Client: My target is the bacterial transcriptional regulator MntR: MYESGEDYLEAILRLQLENGFVRSVDVAHKLAVSRPSVSRAMGLLEKDGYIEFSMGNMIKLTEQGQKVAEDIYGRHKLLTAFLQKITGVPEDQAEENACRVEHDIDPDIVAGISKWMEENGGSADGSAEK

The starting nanobody is: QVQLQESGGGVVGPGGSLRLACAFSGRTASILAMAWFRQTPGEERDFVAAINWDGSFTSYGDFVEGRFTITRDNAKNTVNLQMNFLKPEDTADYYCAARLRPNLFGWFDYWGQGTQVTVSS

Predicted starting complex, target first:
């Protein structure tokens, strides 16, 4: 699996939303990658202005990093829901494949998918027959 | 606003134990996470332990090595740090901190005044 900076930013955002704090070791656990790999990735993200470190490896997103993370996470959720709706596969299969696509898909295509989902959206509970 | 007050610090010999408590009050319903940090003179604050809003997730600094336990006591509105097998390197001011949901971009926003832990022979 290719580990991009966007995958790391999304993981950081999700941990922050779920738990209110993020440490490098928690990112390594969430992504099932080694701690040295996470340490190198976090260093690059810090250098590029997407995250900051403080207080014993606590991580926060910068404003720039949060914008990227929110965009990726939004695409992740949209693509997961879209793949489930058009194929009927289980959520975990749809999510895995959404992760493979979300970094390479053009914004115009995402917007088109979003519009289609709005026009074809079903009930909040989601039904196999919808 | 949230107010935080630490207690339980003191002097103890190597291998001893202390139990720190952080009492919190005010608009506590928005607390997303509580944490303990420590600081020695001339250094930045170092992460000790954190616990999320319902106690379902905890995380510890590497130096803790299983010696400390963070817990939440809903009946007393406290977050506690049980510190066992204390070493001279654990000597520091210990701070309680809280993070509230509206500030998803920031660090821990609310801090206590600190309680001193000294481990000496």
């Amino acid at each position: 699996m290719y580990e991009s900076g966007e995958d790391y930013l999304e993981a950081i955002l999700r941990l922050q939303l779920e738990n209110g704090f993020v440490r490098s070791v928690d990112v390594a656990h969430k992504l099932a990658v080694s701690r040295p790999s996470v340490s190198r990735a976090m260093g690059l993200l810090e250098k590029d202005g997407y995250i900051e470190f403080s207080m014993g490896n606590m991580i926060k997103l910068t404003e720039q990093g949060q914008k990227v993370a929110e965009d990726i996470y939004g695409r992740h959720k949209l693509l997961t829901a879209f793949l489930q709706k058009i194929t009927g596969v289980p959520e975990d299969q749809a999510e895995e494949n959404a992760c493979r696509v979300e970094h390479d898909i053009d914004p115009d295509i995402v917007a088109g998918i979003s519009k289609w989902m709005e026009e074809n959206g079903g009930s909040a509970d989601g039904s196999a027959e919808k | 606003q949230v107010q935080l007050q630490e207690s339980g610090g003191g002097v103890v010999g190597p291998g001893g134990s202390l139990r720190l408590a952080c009492a919190f009050s005010g608009r506590t319903a928005s607390i997303l996470a509580m944490a303990w940090f420590r600081q020695t003179p001339g250094e930045e604050r170092d992460f000790v332990a954190a616990i999320n809003w319902d106690g379902s997730f905890t995380s510890y600094g590497d130096f803790v090595e299983g010696r400390f336990t963070i817990t939440r006591d809903n009946a007393k509105n406290t977050v506690n740090l049980q510190m066992n097998f204390l070493k001279p390197e654990d000597t520091a001011d210990y701070y309680c901190a809280a993070r509230l949901r509206p500030n998803l971009f920031g660090w821990f926003d609310y801090w206590g005044q600190g309680t001193q832990v000294t481990v000496s022979s």

How does it sit?

Consultant: All structures and binding effects here come from a model's assessment of the interface, not from measurement. Numbering is sequential along each chain.

The nanobody's Ala33, Ala50, Phe57, Ser59 and Phe108 surround target Phe21, while its Asn52 and Ser59 hydrogen-bond to target Asn19 and Arg23, respectively. In CDR3, Trp107 lies across the target's strands, and framework aromatics cover target Met55 and Met58.

Client: What do L32Q, A50L, F57L and L104D do?

Consultant: They are predicted to impair binding severely, leaving no reliable pose. Leu50 may crowd target Phe21, and Leu57 removes a ring that lay against it, but the four effects cannot be separated.

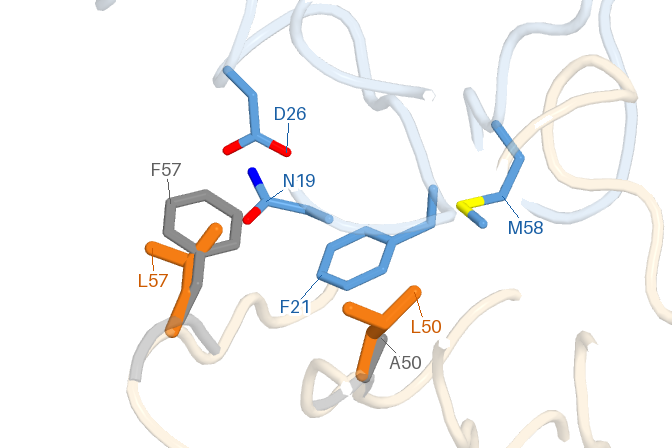
F57L and A50L overlaid near target Asn19, Phe21 and Asp26, with old side chains gray, new ones orange and target residues blue. In every panel, a dashed line is a polar contact in that particular model; the description keeps to bonds found in a majority of the models.

Client: And A33Y with R99Y?

Consultant: That variant scores below the starting design, and its placement is uncertain. Both original residues touch target Gly20, and two tyrosines may be too bulky beside that loop.

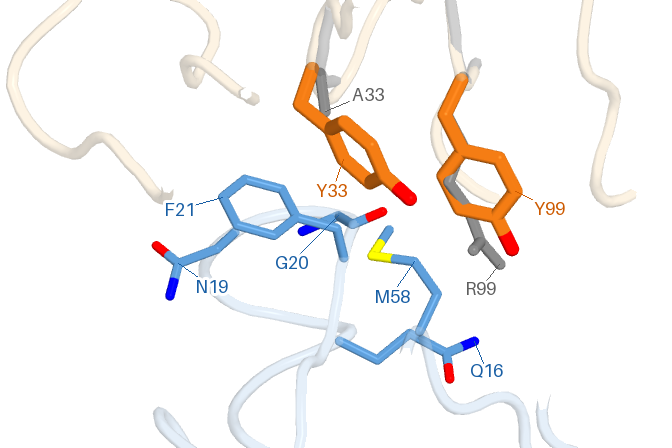
A33Y and R99Y overlaid near target Gly20 and Phe21.

Client: How about I51T, N52G and S59T?

Consultant: The predicted effect is strongly negative, with no dependable pose. Ile51 only grazes the target, so likelier causes are losing Asn52's bond to target Asn19 or disturbing Ser59's to target Arg23.

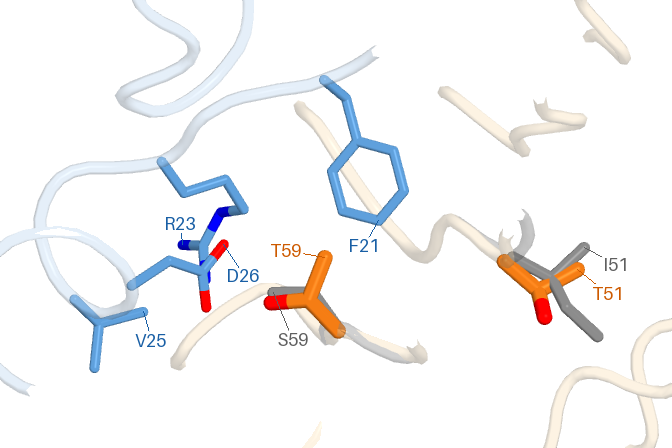
S59T and I51T overlaid near target Phe21 and Arg23.

Client: A33V, S59N and F108N?

Consultant: This is a far poorer predicted binder that finds no convincing position. All three sites border target Phe21, and replacing Phe108 with a polar amide plausibly strips away hydrophobic cover.

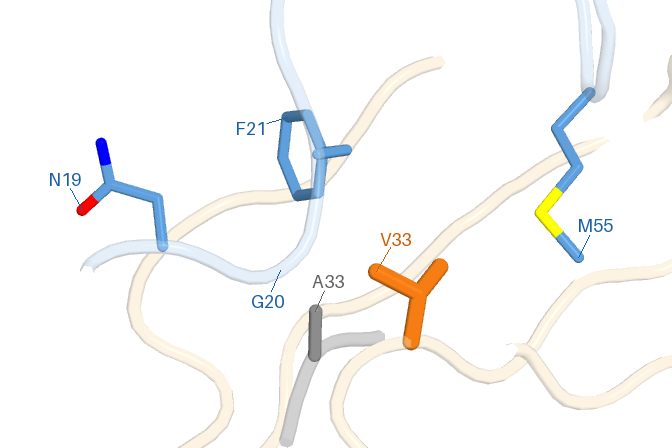
A33V beside target Gly20 and Phe21.

Client: What about L32I with W53G?

Consultant: The pair is computed to be favorable and gives us a new incumbent, the design that edits now build on. Ile32 touches target Gly20 as leucine did, and position 53 has no stable contact either way, so the contacts don't explain the gain.

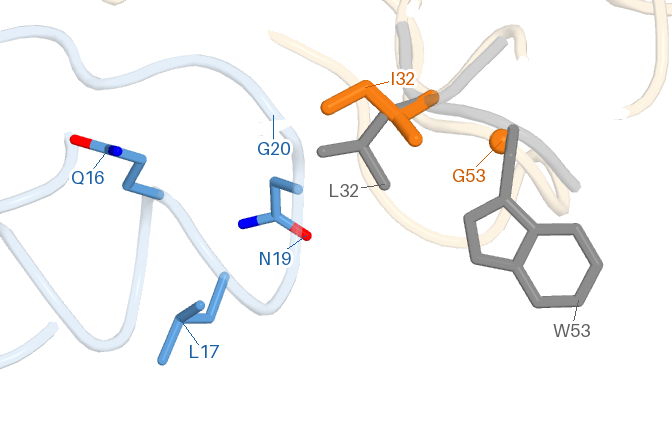
L32I and W53G with target Asn19 and Gly20.

Client: F57P, R99P and N103R?

Consultant: They score far below the incumbent, without a trustworthy pose. The prolines remove Phe57's packing and Arg99's hydrogen bond to the backbone of target Gly20, and may also distort the binder's loops.

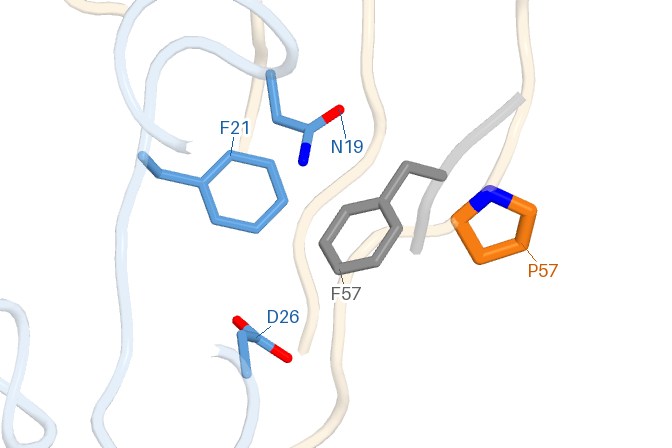
F57P overlaid near target Asn19, Phe21 and Asp26.

Client: How do A29S, R99K and L104V fare?

Consultant: They are predicted to improve binding and are carried forward. Lys99 keeps the bond to target Gly20, and Ser29 makes no steady contact. Leu104 had no lasting contact in the incumbent, whereas Val104 rests against target Gln16 and forms a backbone hydrogen bond to it. Binder Phe105 also gains target Leu17, suggesting that CDR3 sits better against this helix.

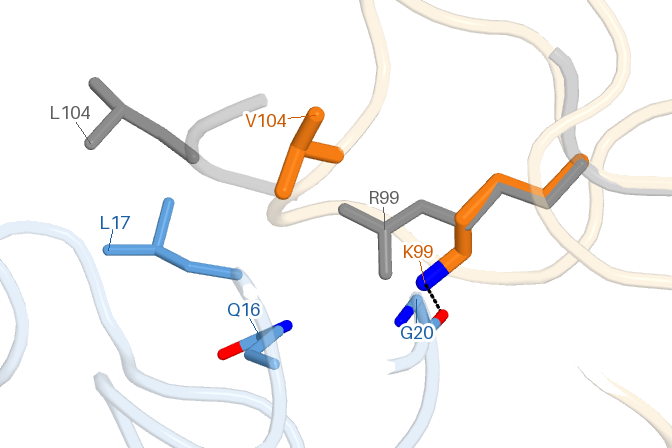
L104V and R99K overlaid near target Gln16, Leu17 and Gly20.

Client: S59N, V104S, F105Y and F108M?

Consultant: The combination is computed to be highly unfavorable, and its pose is unresolved. Phe105 had nestled against target Leu13 and Leu17, where a hydroxyl may fit poorly, but two neighbors of target Phe21 change as well.

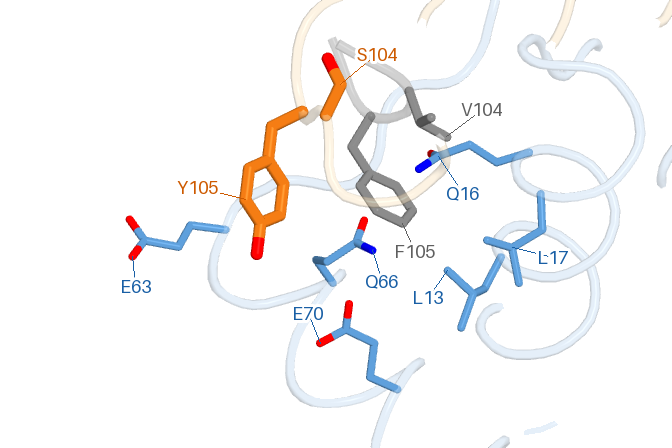
F105Y and V104S near target Leu13, Gln16 and Leu17.

Client: And V104T with F105N?

Consultant: That is a poorer predicted binder. Thr104 lets go of target Gln16, and Asn105 exchanges the ring's helix packing for a backbone hydrogen bond to target Lys60. That bond probably cannot repay the lost nonpolar contact.

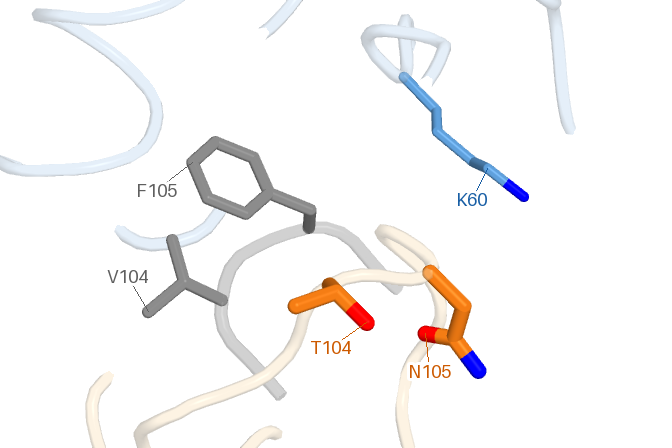
F105N and V104T overlaid near target Lys60.

Client: What happens with S59T and V104H?

Consultant: The variant scores well below the incumbent. Thr59 still touches target Phe21 and Arg23 but loses the hydrogen bond, and binder Asp62 loses its salt bridge to target Arg35. His104 leaves target Gln16, while binder Phe105 slips off target Leu13 and Gln16. Larger side chains may unsettle both patches.

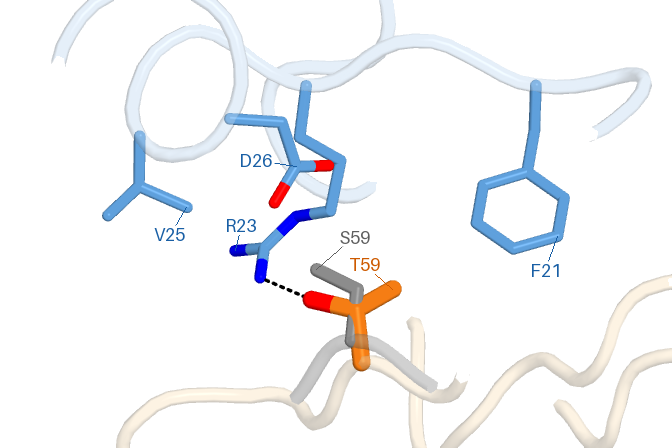
S59T beside target Phe21, Arg23 and Asp26.

Client: D54S and V104P?

Consultant: Their predicted effect is negative. Position 54 has no regular target partner before or after. Pro104 retains the backbone bond to target Gln16 but not valine's packing, which suggests that the packing matters.

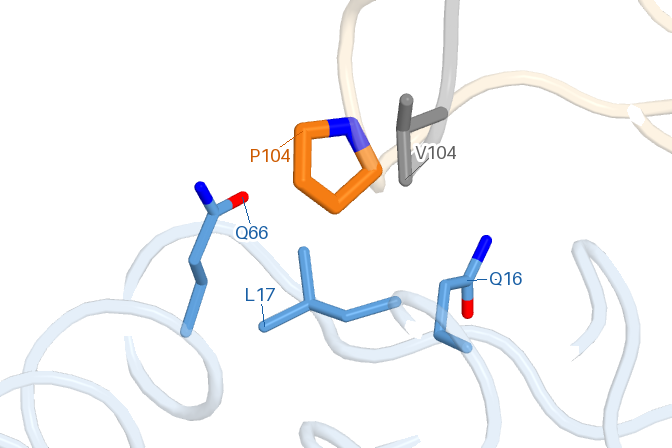
V104P near target Gln16 and Leu17.

Client: How about I51P with F108I?

Consultant: They are predicted to impair binding greatly. Ile108 reaches target Phe21 but no longer Met58. Despite new contacts elsewhere, binder Asn52 loses its bond to target Asn19 and binder Phe57 leaves target Phe21, perhaps because proline reshapes CDR2.

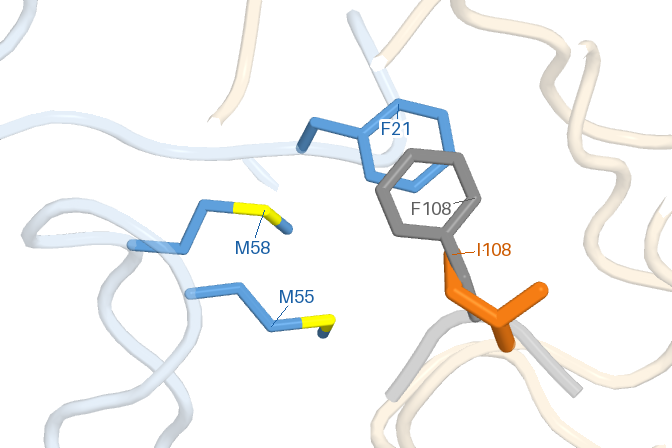
F108I beside target Phe21, Met55 and Met58.

Client: N52F and F105M?

Consultant: These give a much poorer predicted binder with no settled pose. Phenylalanine cannot reproduce Asn52's side-chain hydrogen bonding, and flexible methionine may cover the target's helices less well than a ring.

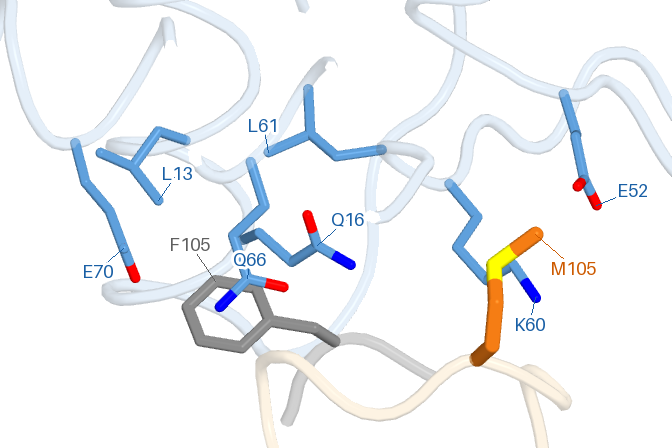
F105M overlaid near target Leu13, Gln16 and Gln66.

Client: What of A33G with N52D?

Consultant: The pair is computed to be very unfavorable, leaving the placement in doubt. Glycine removes the methyl that touched target Gly20 and Phe21. Aspartate keeps asparagine's shape but trades its hydrogen-bond donor for a charge, which may not suit target Asn19.

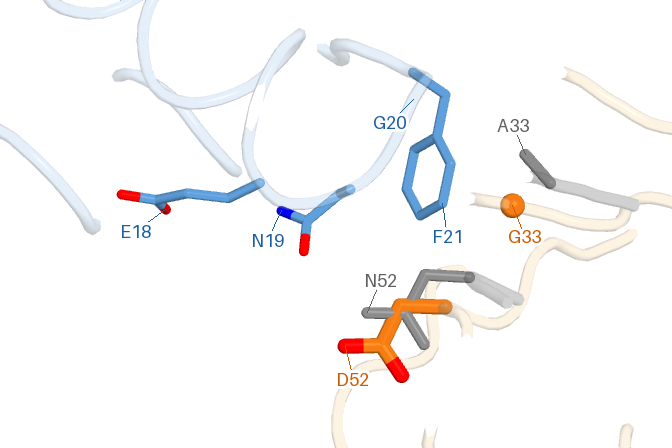
N52D and A33G near target Asn19, Gly20 and Phe21.

Client: T58A, P102E, N103D and D109S?

Consultant: This variant scores above the incumbent and replaces it. None of these positions steadily touches the target before or after, so contacts offer no explanation. An effect on loop shape or charge is only a guess.

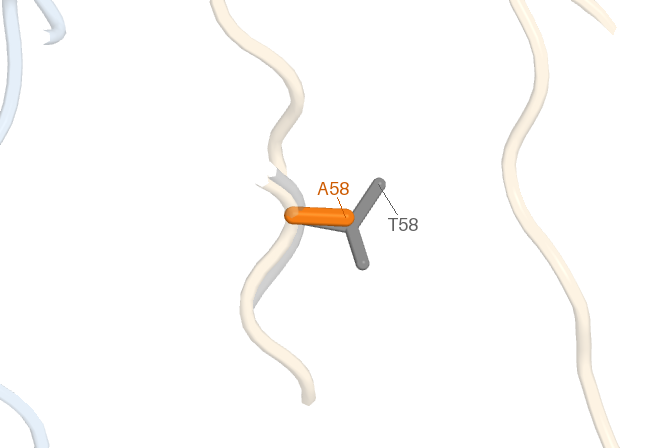
T58A, with no target residue close enough to draw.

Client: And A50S with N52E?

Consultant: The predicted effect is sharply negative, and no credible pose emerges. Serine would put a hydroxyl against target Phe21, while the longer, charged glutamate probably cannot preserve the bond to target Asn19.

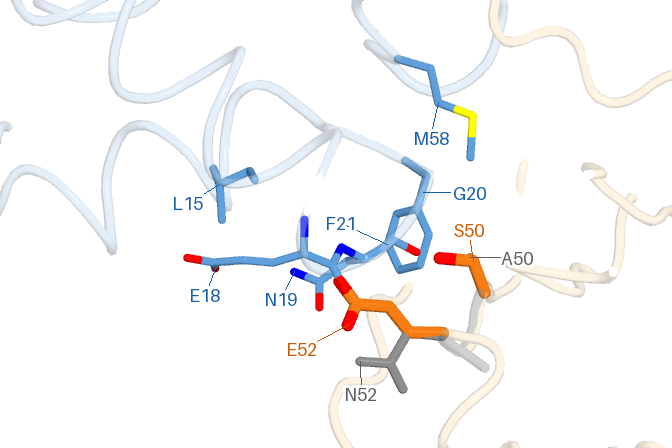
N52E and A50S overlaid near target Asn19 and Phe21.

Client: A50F and W107E?

Consultant: They score far below the incumbent. Glu107 forms a salt bridge with target Lys60 but gives up tryptophan's broad contact across the strands. Phe50 still meets target Phe21, yet binder Ala33 loses that ring and binder Ile32 loses target Gly20, consistent with crowding.

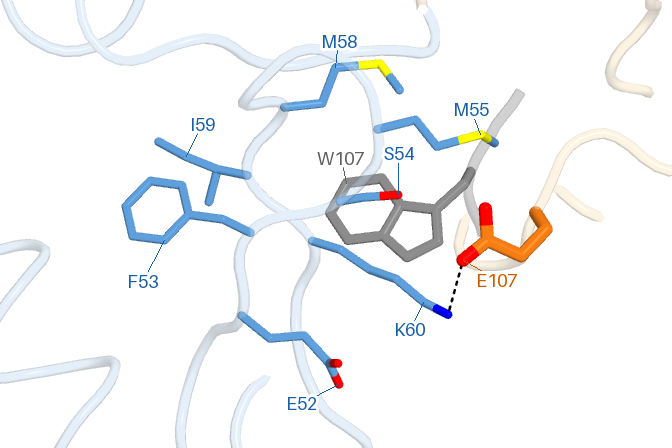
W107E beside target Phe53, Met58 and Lys60.

Client: Which design comes out best overall?

Consultant: The one carrying A29S, L32I, W53G, T58A, R99K, P102E, N103D, L104V and D109S: QVQLQESGGGVVGPGGSLRLACAFSGRTSSIIAMAWFRQTPGEERDFVAAINGDGSFASYGDFVEGRFTITRDNAKNTVNLQMNFLKPEDTADYYCAAKLREDVFGWFSYWGQGTQVTVSS

It is a far better predicted binder than the start, with moderate confidence in its modelled interface.

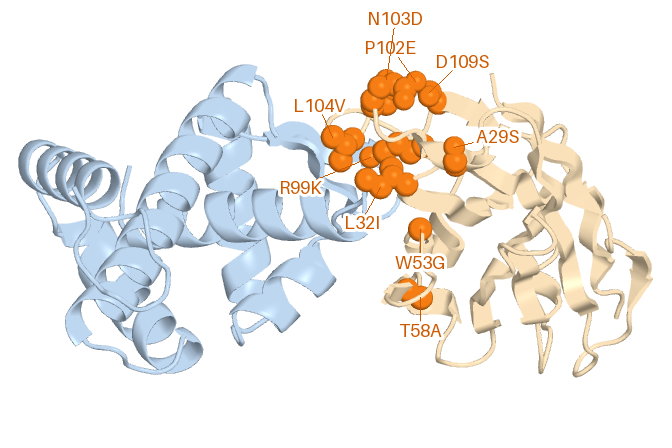
The whole final complex, with the target pale blue, the binder pale orange and changed side chains as orange spheres.

Client: So what does this target want from a binder?

Consultant: Every variant combines edits, so preferences at single positions are inferred. Around target Phe21, the predictions favor small Ala33 and Ala50 alongside aromatic Phe57 and Phe108. They favor keeping the polar links: Asn52 to target Asn19, Ser59 to target Arg23 and Asp26, Asp62 to target Arg35, and Lys99 to the backbone of target Gly20.

In CDR3, they favor nonpolar Val104 and Phe105 against the helices and broad Trp107 across the strands, backed by framework Phe37, Phe47 and Trp111 over the target's methionines. They argue against added bulk around target Phe21, prolines in or beside the contacts, replacing Asn52, and trading interface rings for polar groups. The predicted gains come with conservative edits at the rim and edits outside the contacts, leaving the center intact.